# Substitutions in an antibody Fv against a Ferrimonas Trp-rich protein

The target was a TIGR02450 family Trp-rich protein from Ferrimonas.

Target sequence: MNVFPESQLHLSKWTAYSAVNDDTHFWVTYTFTDSHGHVTRVGLQGVNNRVPIELRTEELQDSDRWHMGWV

Starting Fv, with heavy (H:) and light (L:) chains each numbered sequentially: VH: EVQLVQSGAEVKKPGSSVKVSCKASGGTLKDVSVSWVRQAPGQGLEWMGVIFLISGKTNYAQKFQGRVTITADESTSTAYMELSSLRSEDTAVYYCARSGNPEALYTTAYWGQGTLVTVSS VL: NFMLTQPHSVSESPGKTVTISCTRSSGRIDSNAVQWYQQRPGSAPTTVIYEDDKRPSGVPDRFSGSIDSSSNSASLTISGLKTEDEADYYCQSFDTYTAGLVFGGGTKLTVL

Here is the predicted structure of the unmutated complex.
Amino acid sequence: MNVFPESQLHLSKWTAYSAVNDDTHFWVTYTFTDSHGHVTRVGLQGVNNRVPIELRTEELQDSDRWHMGWV
Amino acid sequence: EVQLVQSGAEVKKPGSSVKVSCKASGGTLKDVSVSWVRQAPGQGLEWMGVIFLISGKTNYAQKFQGRVTITADESTSTAYMELSSLRSEDTAVYYCARSGNPEALYTTAYWGQGTLVTVSS
Amino acid sequence: NFMLTQPHSVSESPGKTVTISCTRSSGRIDSNAVQWYQQRPGSAPTTVIYEDDKRPSGVPDRFSGSIDSSSNSASLTISGLKTEDEADYYCQSFDTYTAGLVFGGGTKLTVL
């Protein structure tokens, strides 16, 4: 399980173990905050193709699918 | 105020192609996305594809893969959709739609007026 | 790869409140932002809700959007219903893994 504070999500770097939209390297460009100030969803952009995707923050906790940082 | 102005209605024969234009006024297409959505008579909205202007990358709905080509010219602030091998079921109003927020490129904030394409023999 | 299912039609009297549902068939509704579009007869769609619950400038506050994780659905609620609200309404979301937009089938709202 990946562990990260919500405050460090914006501009954070991520690597998918399986390609998403022909890219494996992403960075968080956008955060969705609920009315209580919790970040519940992130927008990521592929480094190579610059195609955006959206994920729940919970999905980034899955260390079988996502690696923190660019590897 | 961004406005999207599309080219005029077209009547086409089966087997031909159509190219619809979508010009942005009051703004540019830089760093936005443009989707094309069609609506057959009495039917709902059907997404055809998108172009992301920051990269030129396109994604097409599987149904249209191989028949649709979406392009854009940033210098003229114009996006284009070309649909080939037309059939009668391609008769529809074709809309362009632009994202409003450069970071949230999967929303549509601005819609063109629509272009009727009629495919008949 | 998911679908968004809306009721085909809804009706309600002026001044009342109507809610239009948008149910996601697979994966979680809160995984991707939900938009709502209004389309009056003969007109292009216009955005009334984006990013689940946000209103564009010029959209009255009687339009609201919400997400219900337990039923895996989004809802558009129109309070103080007016005859001018009679239109077709579409929800739309994004499929991260196909990188494509997904539209609901649309709901015809009749104001009696």

All structures and binding changes here were predicted by computer, and none was measured.

## Design 1: L:N32Q

L:Asn32, in CDR-L1, only grazed target Arg41 and Glu54. Lengthening it to glutamine was predicted to hurt binding severely, so the starting Fv remained the incumbent, the best design so far. The variant could not be placed reliably on the target, leaving no contacts to explain the loss.

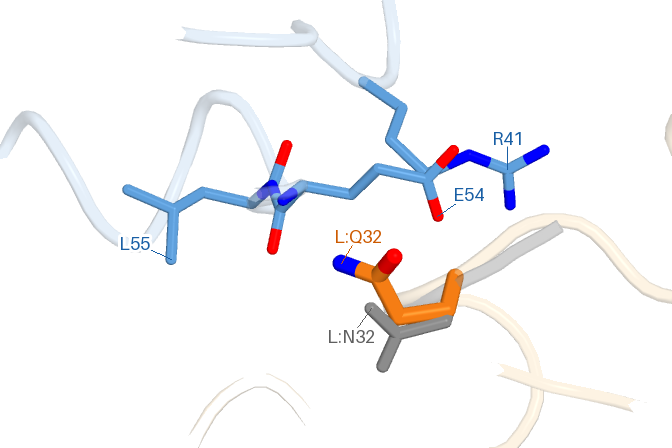
L:N32Q is overlaid on the earlier pose, with the old side chain gray, the new one orange, and target Arg41, Glu54 and Leu55 blue. In every panel, a dashed line is a polar contact in that particular model; the discussion ignores those that don't recur across predictions.

## Design 2: H:F52Y

H:Phe52, in CDR-H2, rested against target Val51 and Pro52. The tyrosine variant won on predicted affinity and became the incumbent.

The ring kept both contacts, and its hydroxyl made no evident hydrogen bond to the target. Elsewhere, H:Tyr106 traded target Pro52 for Phe32, while L:Phe94 picked up target Pro52. The benefit may have come from this repacking.

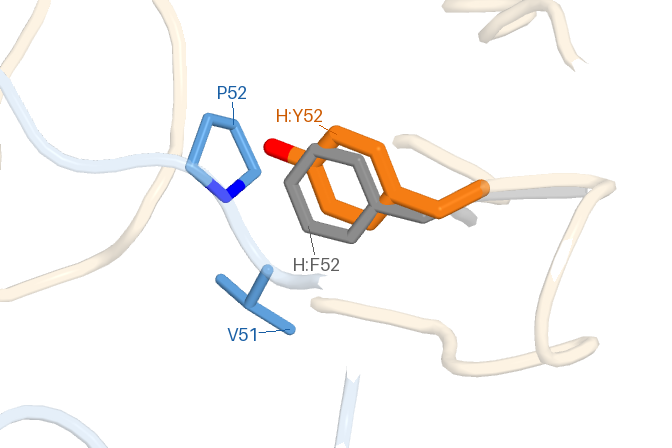
H:F52Y is shown with target Val51 and Pro52.

## Design 3: L:N32Q

In the new incumbent, L:Asn32 lay against target Glu54 and hydrogen-bonded to it. After the change to glutamine, the binder was expected to bind far more loosely, and asparagine stayed. Again no reliable pose emerged, though an extra methylene could plausibly push the amide out of position.

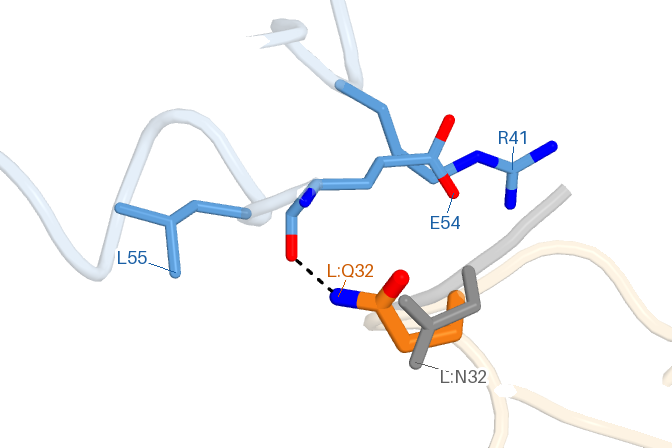
L:N32Q is shown with target Arg41, Glu54 and Leu55.

## Design 4: L:R28S

L:Arg28, in CDR-L1, leaned on target Arg56 despite their shared positive charge. Serine appeared to hurt modelled binding and was dropped.

The short side chain hardly reached target Arg56. Removing a like-charge pair can relieve repulsion, but arginines can also stack, and here the packing was probably worth more.

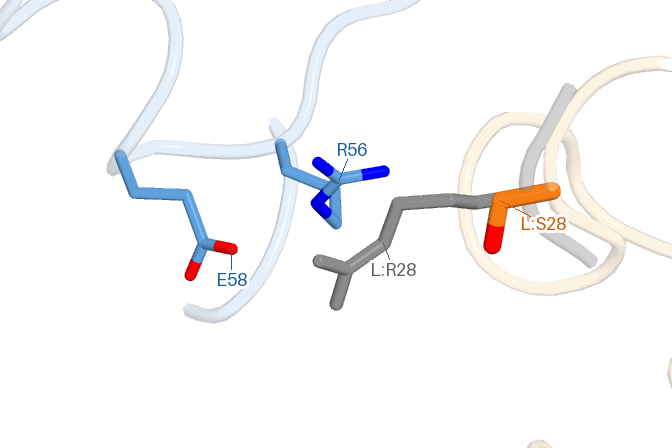
L:R28S is shown with target Arg56 and Glu58.

## Design 5: H:Y106F

H:Tyr106, in CDR-H3, contacted target Phe32 and Glu54. Against the incumbent, the phenylalanine variant won on computed affinity, and the substitution was carried forward with H:F52Y.

The ring still touched target Glu54 but now met Tyr30 instead of Phe32. Shedding the polar hydroxyl may have let it settle more comfortably into this aromatic patch.

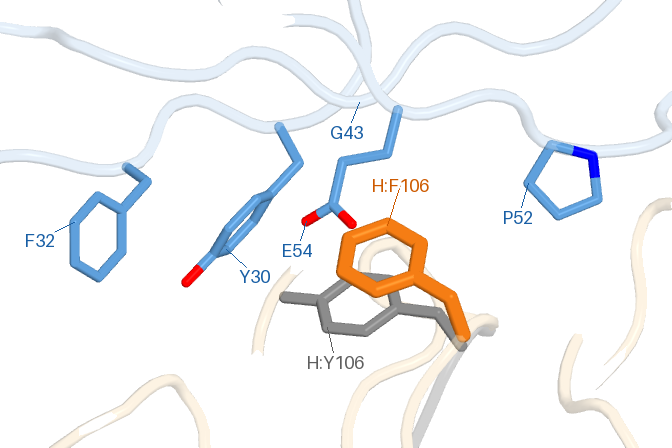
H:Y106F is shown with target Tyr30, Phe32, Gly43, Pro52 and Glu54.

## Design 6: L:N32Q

With both heavy-chain substitutions present, L:Asn32 still hydrogen-bonded to target Glu54. After L:N32Q, predicted binding was once more far looser, and the incumbent stood.

This time the model showed glutamine bonding to the backbone of target Glu54. H:Phe106 and L:Asp30 gained packing, but L:Glu51 lost its hold on target Tyr30, and L:Phe94 left target Pro52. The longer amide apparently fitted only by disturbing other contacts.

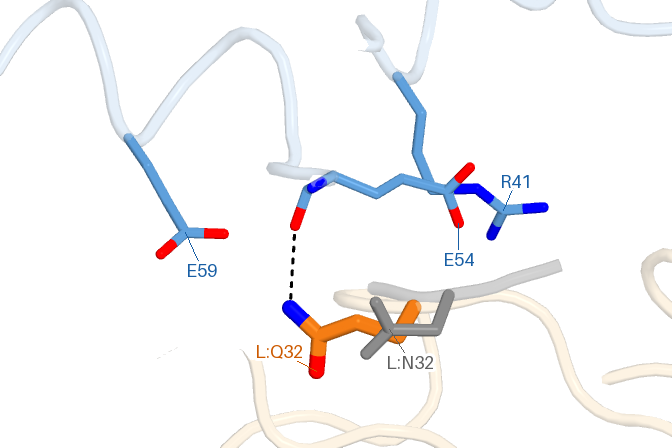
L:N32Q is shown with target Arg41, Glu54 and Glu59.

## Design 7: L:A33D

L:Ala33, in CDR-L1, hydrogen-bonded through its backbone to target Glu54. Aspartate was predicted to damage binding badly and was rejected.

No dependable pose was available to interpret. One possibility is that a larger, negative side chain crowded and repelled the target's glutamate.

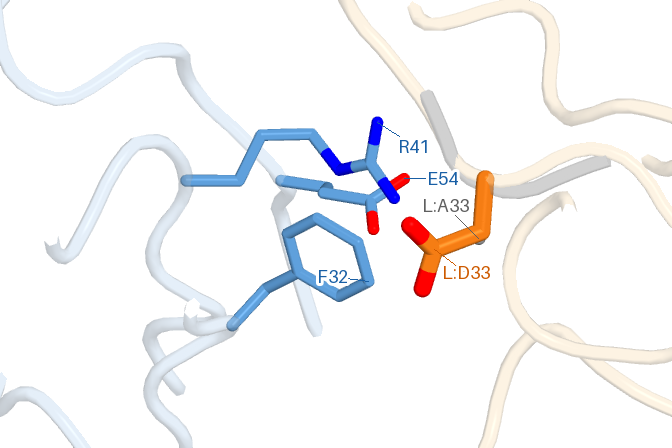
L:A33D is overlaid on the earlier pose beside target Phe32, Arg41 and Glu54.

## Design 8: L:D52R

L:Asp52, in CDR-L2, formed a salt bridge with target Arg41. The arginine variant lost to the incumbent on predicted affinity.

The new side chain touched target Arg41, but like charges now faced each other, and L:Asp30 lost its backbone hydrogen bond to that residue. Gains elsewhere, including a salt bridge from H:Lys57 to target Asp22, apparently did not compensate.

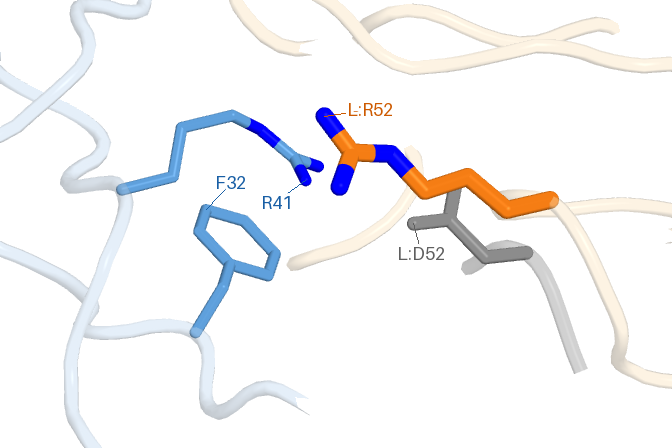
L:D52R is shown with target Phe32 and Arg41.

## Design 9: L:S31Y

L:Ser31, in CDR-L1, hydrogen-bonded to target Arg56. With tyrosine there, the binder was expected to hold more loosely, so serine stayed.

The ring lay against target Arg56 without that bond. L:Asp30 gained contacts with the same arginine, but L:Arg28 lost its packing there, and L:Tyr97 lost a hydrogen bond to target Arg65. Bulk seemed a poor replacement for a small, well-placed hydroxyl.

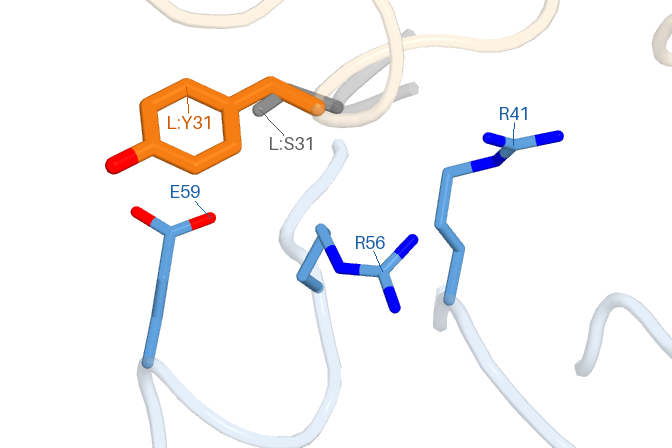
L:S31Y is shown with target Arg41, Arg56 and Glu59.

## Design 10: L:T96N

L:Thr96, in CDR-L3, touched target Ile53 and hydrogen-bonded to the backbone of target Glu54, while its own backbone bonded to target Asn21. Asparagine was predicted to help binding and joined H:F52Y/H:Y106F in the incumbent.

All these contacts survived, so the local picture did not explain the gain. It may have arisen in CDR-H3, where the backbones of H:Pro102 and H:Glu103 formed hydrogen bonds to target Gln45 and Thr29, respectively. Some contacts were given up, including a salt bridge from L:Arg28 to target Glu58.

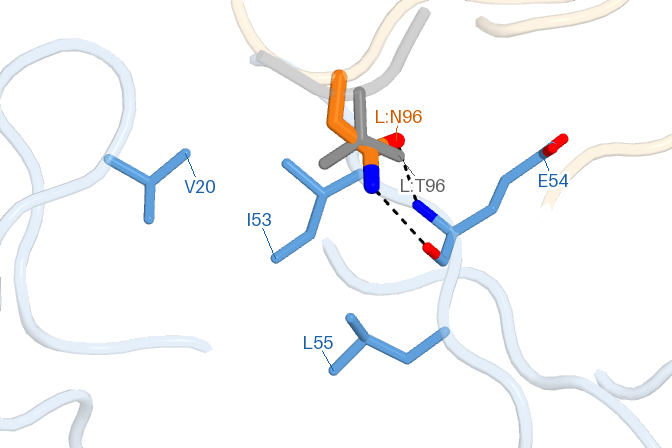
L:T96N is shown with target Val20, Ile53, Glu54 and Leu55.

## Design 11: H:L105P

H:Leu105, in CDR-H3, sat against target Pro52. The proline variant roughly tied with the incumbent on computed affinity and was not adopted.

Proline preserved that nonpolar contact. H:Pro102 lost its bond to target Gln45, while new packing appeared, including H:Phe106 on target Gly43. The gains and losses may simply have cancelled.

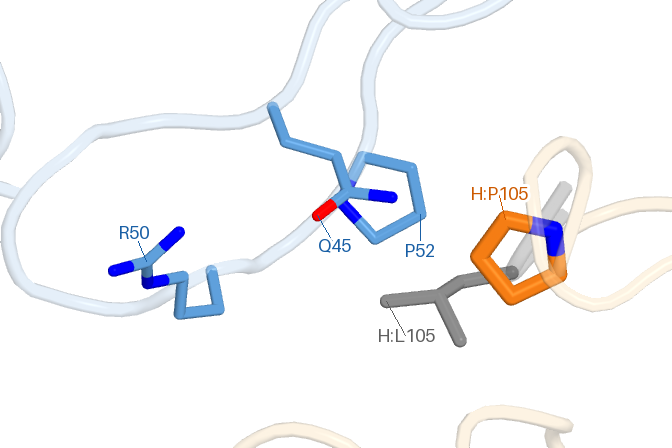
H:L105P is shown with target Gln45, Arg50 and Pro52.

## Design 12: L:D52V

L:Asp52 still held its salt bridge to target Arg41. After the change to valine, modelled binding was much weaker, and aspartate was retained.

Valine scarcely reached the target's arginine. Both replacements tried here removed the salt bridge, which suggests that the negative charge mattered. Arginine may have cost less because it at least offered packing.

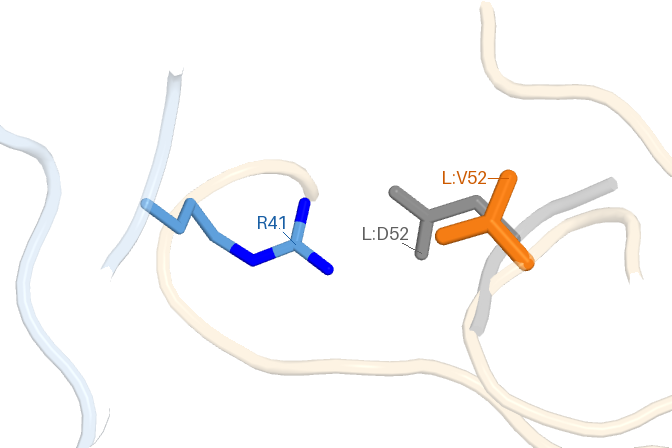
L:D52V is shown with target Arg41.

## Design 13: H:K57I

H:Lys57, in CDR-H2, lay along target Asn49 and Val51. Isoleucine was predicted to weaken binding and was set aside.

It made only glancing contact with both residues, and the bond from L:Ser31 to target Arg56 also disappeared. The shorter, branched side chain probably lacked lysine's reach.

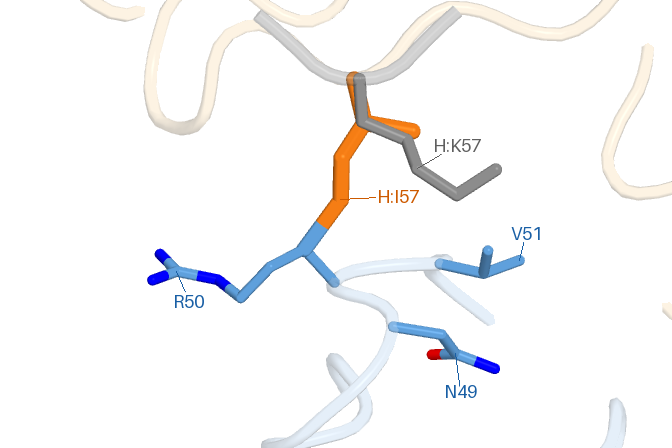
H:K57I is shown with target Asn49, Arg50 and Val51, with the old binder overlaid on the new pose.

## Design 14: L:S31E

In the incumbent, L:Ser31 kept its hydrogen bond to target Arg56. The glutamate variant lost on predicted affinity and went no further.

Rather than pairing with that arginine, glutamate settled beside the target's negative Glu59, with its backbone bonded to target Arg41. As with tyrosine, both the serine's bond and the packing of L:Arg28 on target Arg56 were lost. This suggests a shared cause, perhaps compounded here by repulsion.

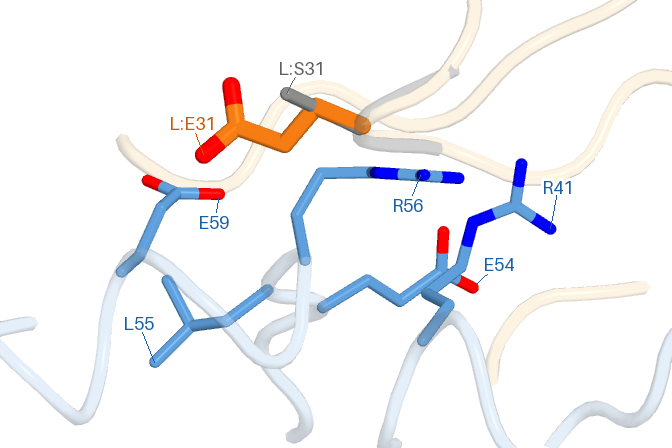
L:S31E is shown with target Arg41, Glu54, Leu55, Arg56 and Glu59.

## Design 15: L:N96Y

L:Asn96 contacted target Asn21, Ile53 and the backbone of Glu54. After the change to tyrosine, the binder was expected to bind far more loosely, and the incumbent stayed.

Tyrosine added packing on target Val20 and Leu55 and a hydrogen bond to target Arg65. However, it lacked the bond to the target's Glu54 backbone that both threonine and asparagine had made, and CDR-H3 lost its bonds to target Gln45 and Thr29. The large ring may have shifted the whole Fv.

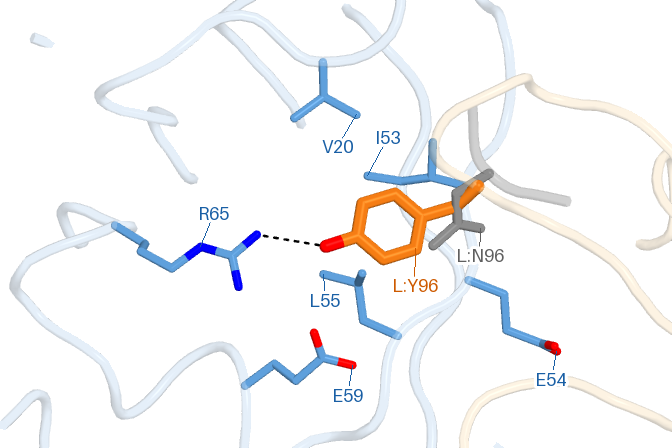
L:N96Y is shown with target Val20, Ile53, Glu54, Leu55, Glu59 and Arg65.

## The design with H:F52Y/H:Y106F/L:T96N

Design 10 was the best overall. It had a confidently modelled interface and was predicted to bind far better than the starting Fv.

Final sequence: VH: EVQLVQSGAEVKKPGSSVKVSCKASGGTLKDVSVSWVRQAPGQGLEWMGVIYLISGKTNYAQKFQGRVTITADESTSTAYMELSSLRSEDTAVYYCARSGNPEALFTTAYWGQGTLVTVSS VL: NFMLTQPHSVSESPGKTVTISCTRSSGRIDSNAVQWYQQRPGSAPTTVIYEDDKRPSGVPDRFSGSIDSSSNSASLTISGLKTEDEADYYCQSFDNYTAGLVFGGGTKLTVL

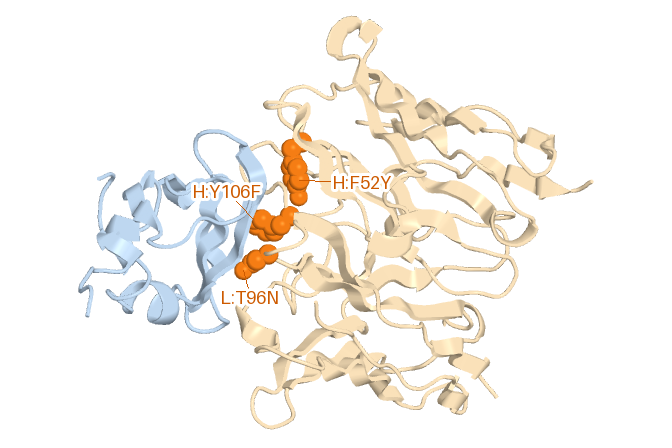
The final complex shows the target in pale blue, the binder in pale orange and the substituted side chains as orange spheres.

## What this target wanted from a binder

On the heavy chain, the predictions favored aromatic packing: H:Tyr52 against target Val51 and Pro52, and H:Phe106 among target Tyr30, Phe32, Pro52 and Glu54. They preferred the long H:Lys57 to isoleucine beside target Asn49 and Val51, while H:105 accepted either leucine or proline.

On the light chain, they favored compact side chains and well-placed hydrogen bonds. L:Asn32, L:Asn96 and the backbone of L:Ala33 engaged target Glu54. L:Ser31 bonded to target Arg56, supported by packing from the longer L:Arg28, and acidic L:Asp52 paired with target Arg41.

The predictions argued against enlarging L:31, L:32 or L:33, placing a bulky ring at L:96, shortening L:Arg28, or removing the negative charge at L:52. The substitutions they rewarded were modest ones that kept most existing contacts.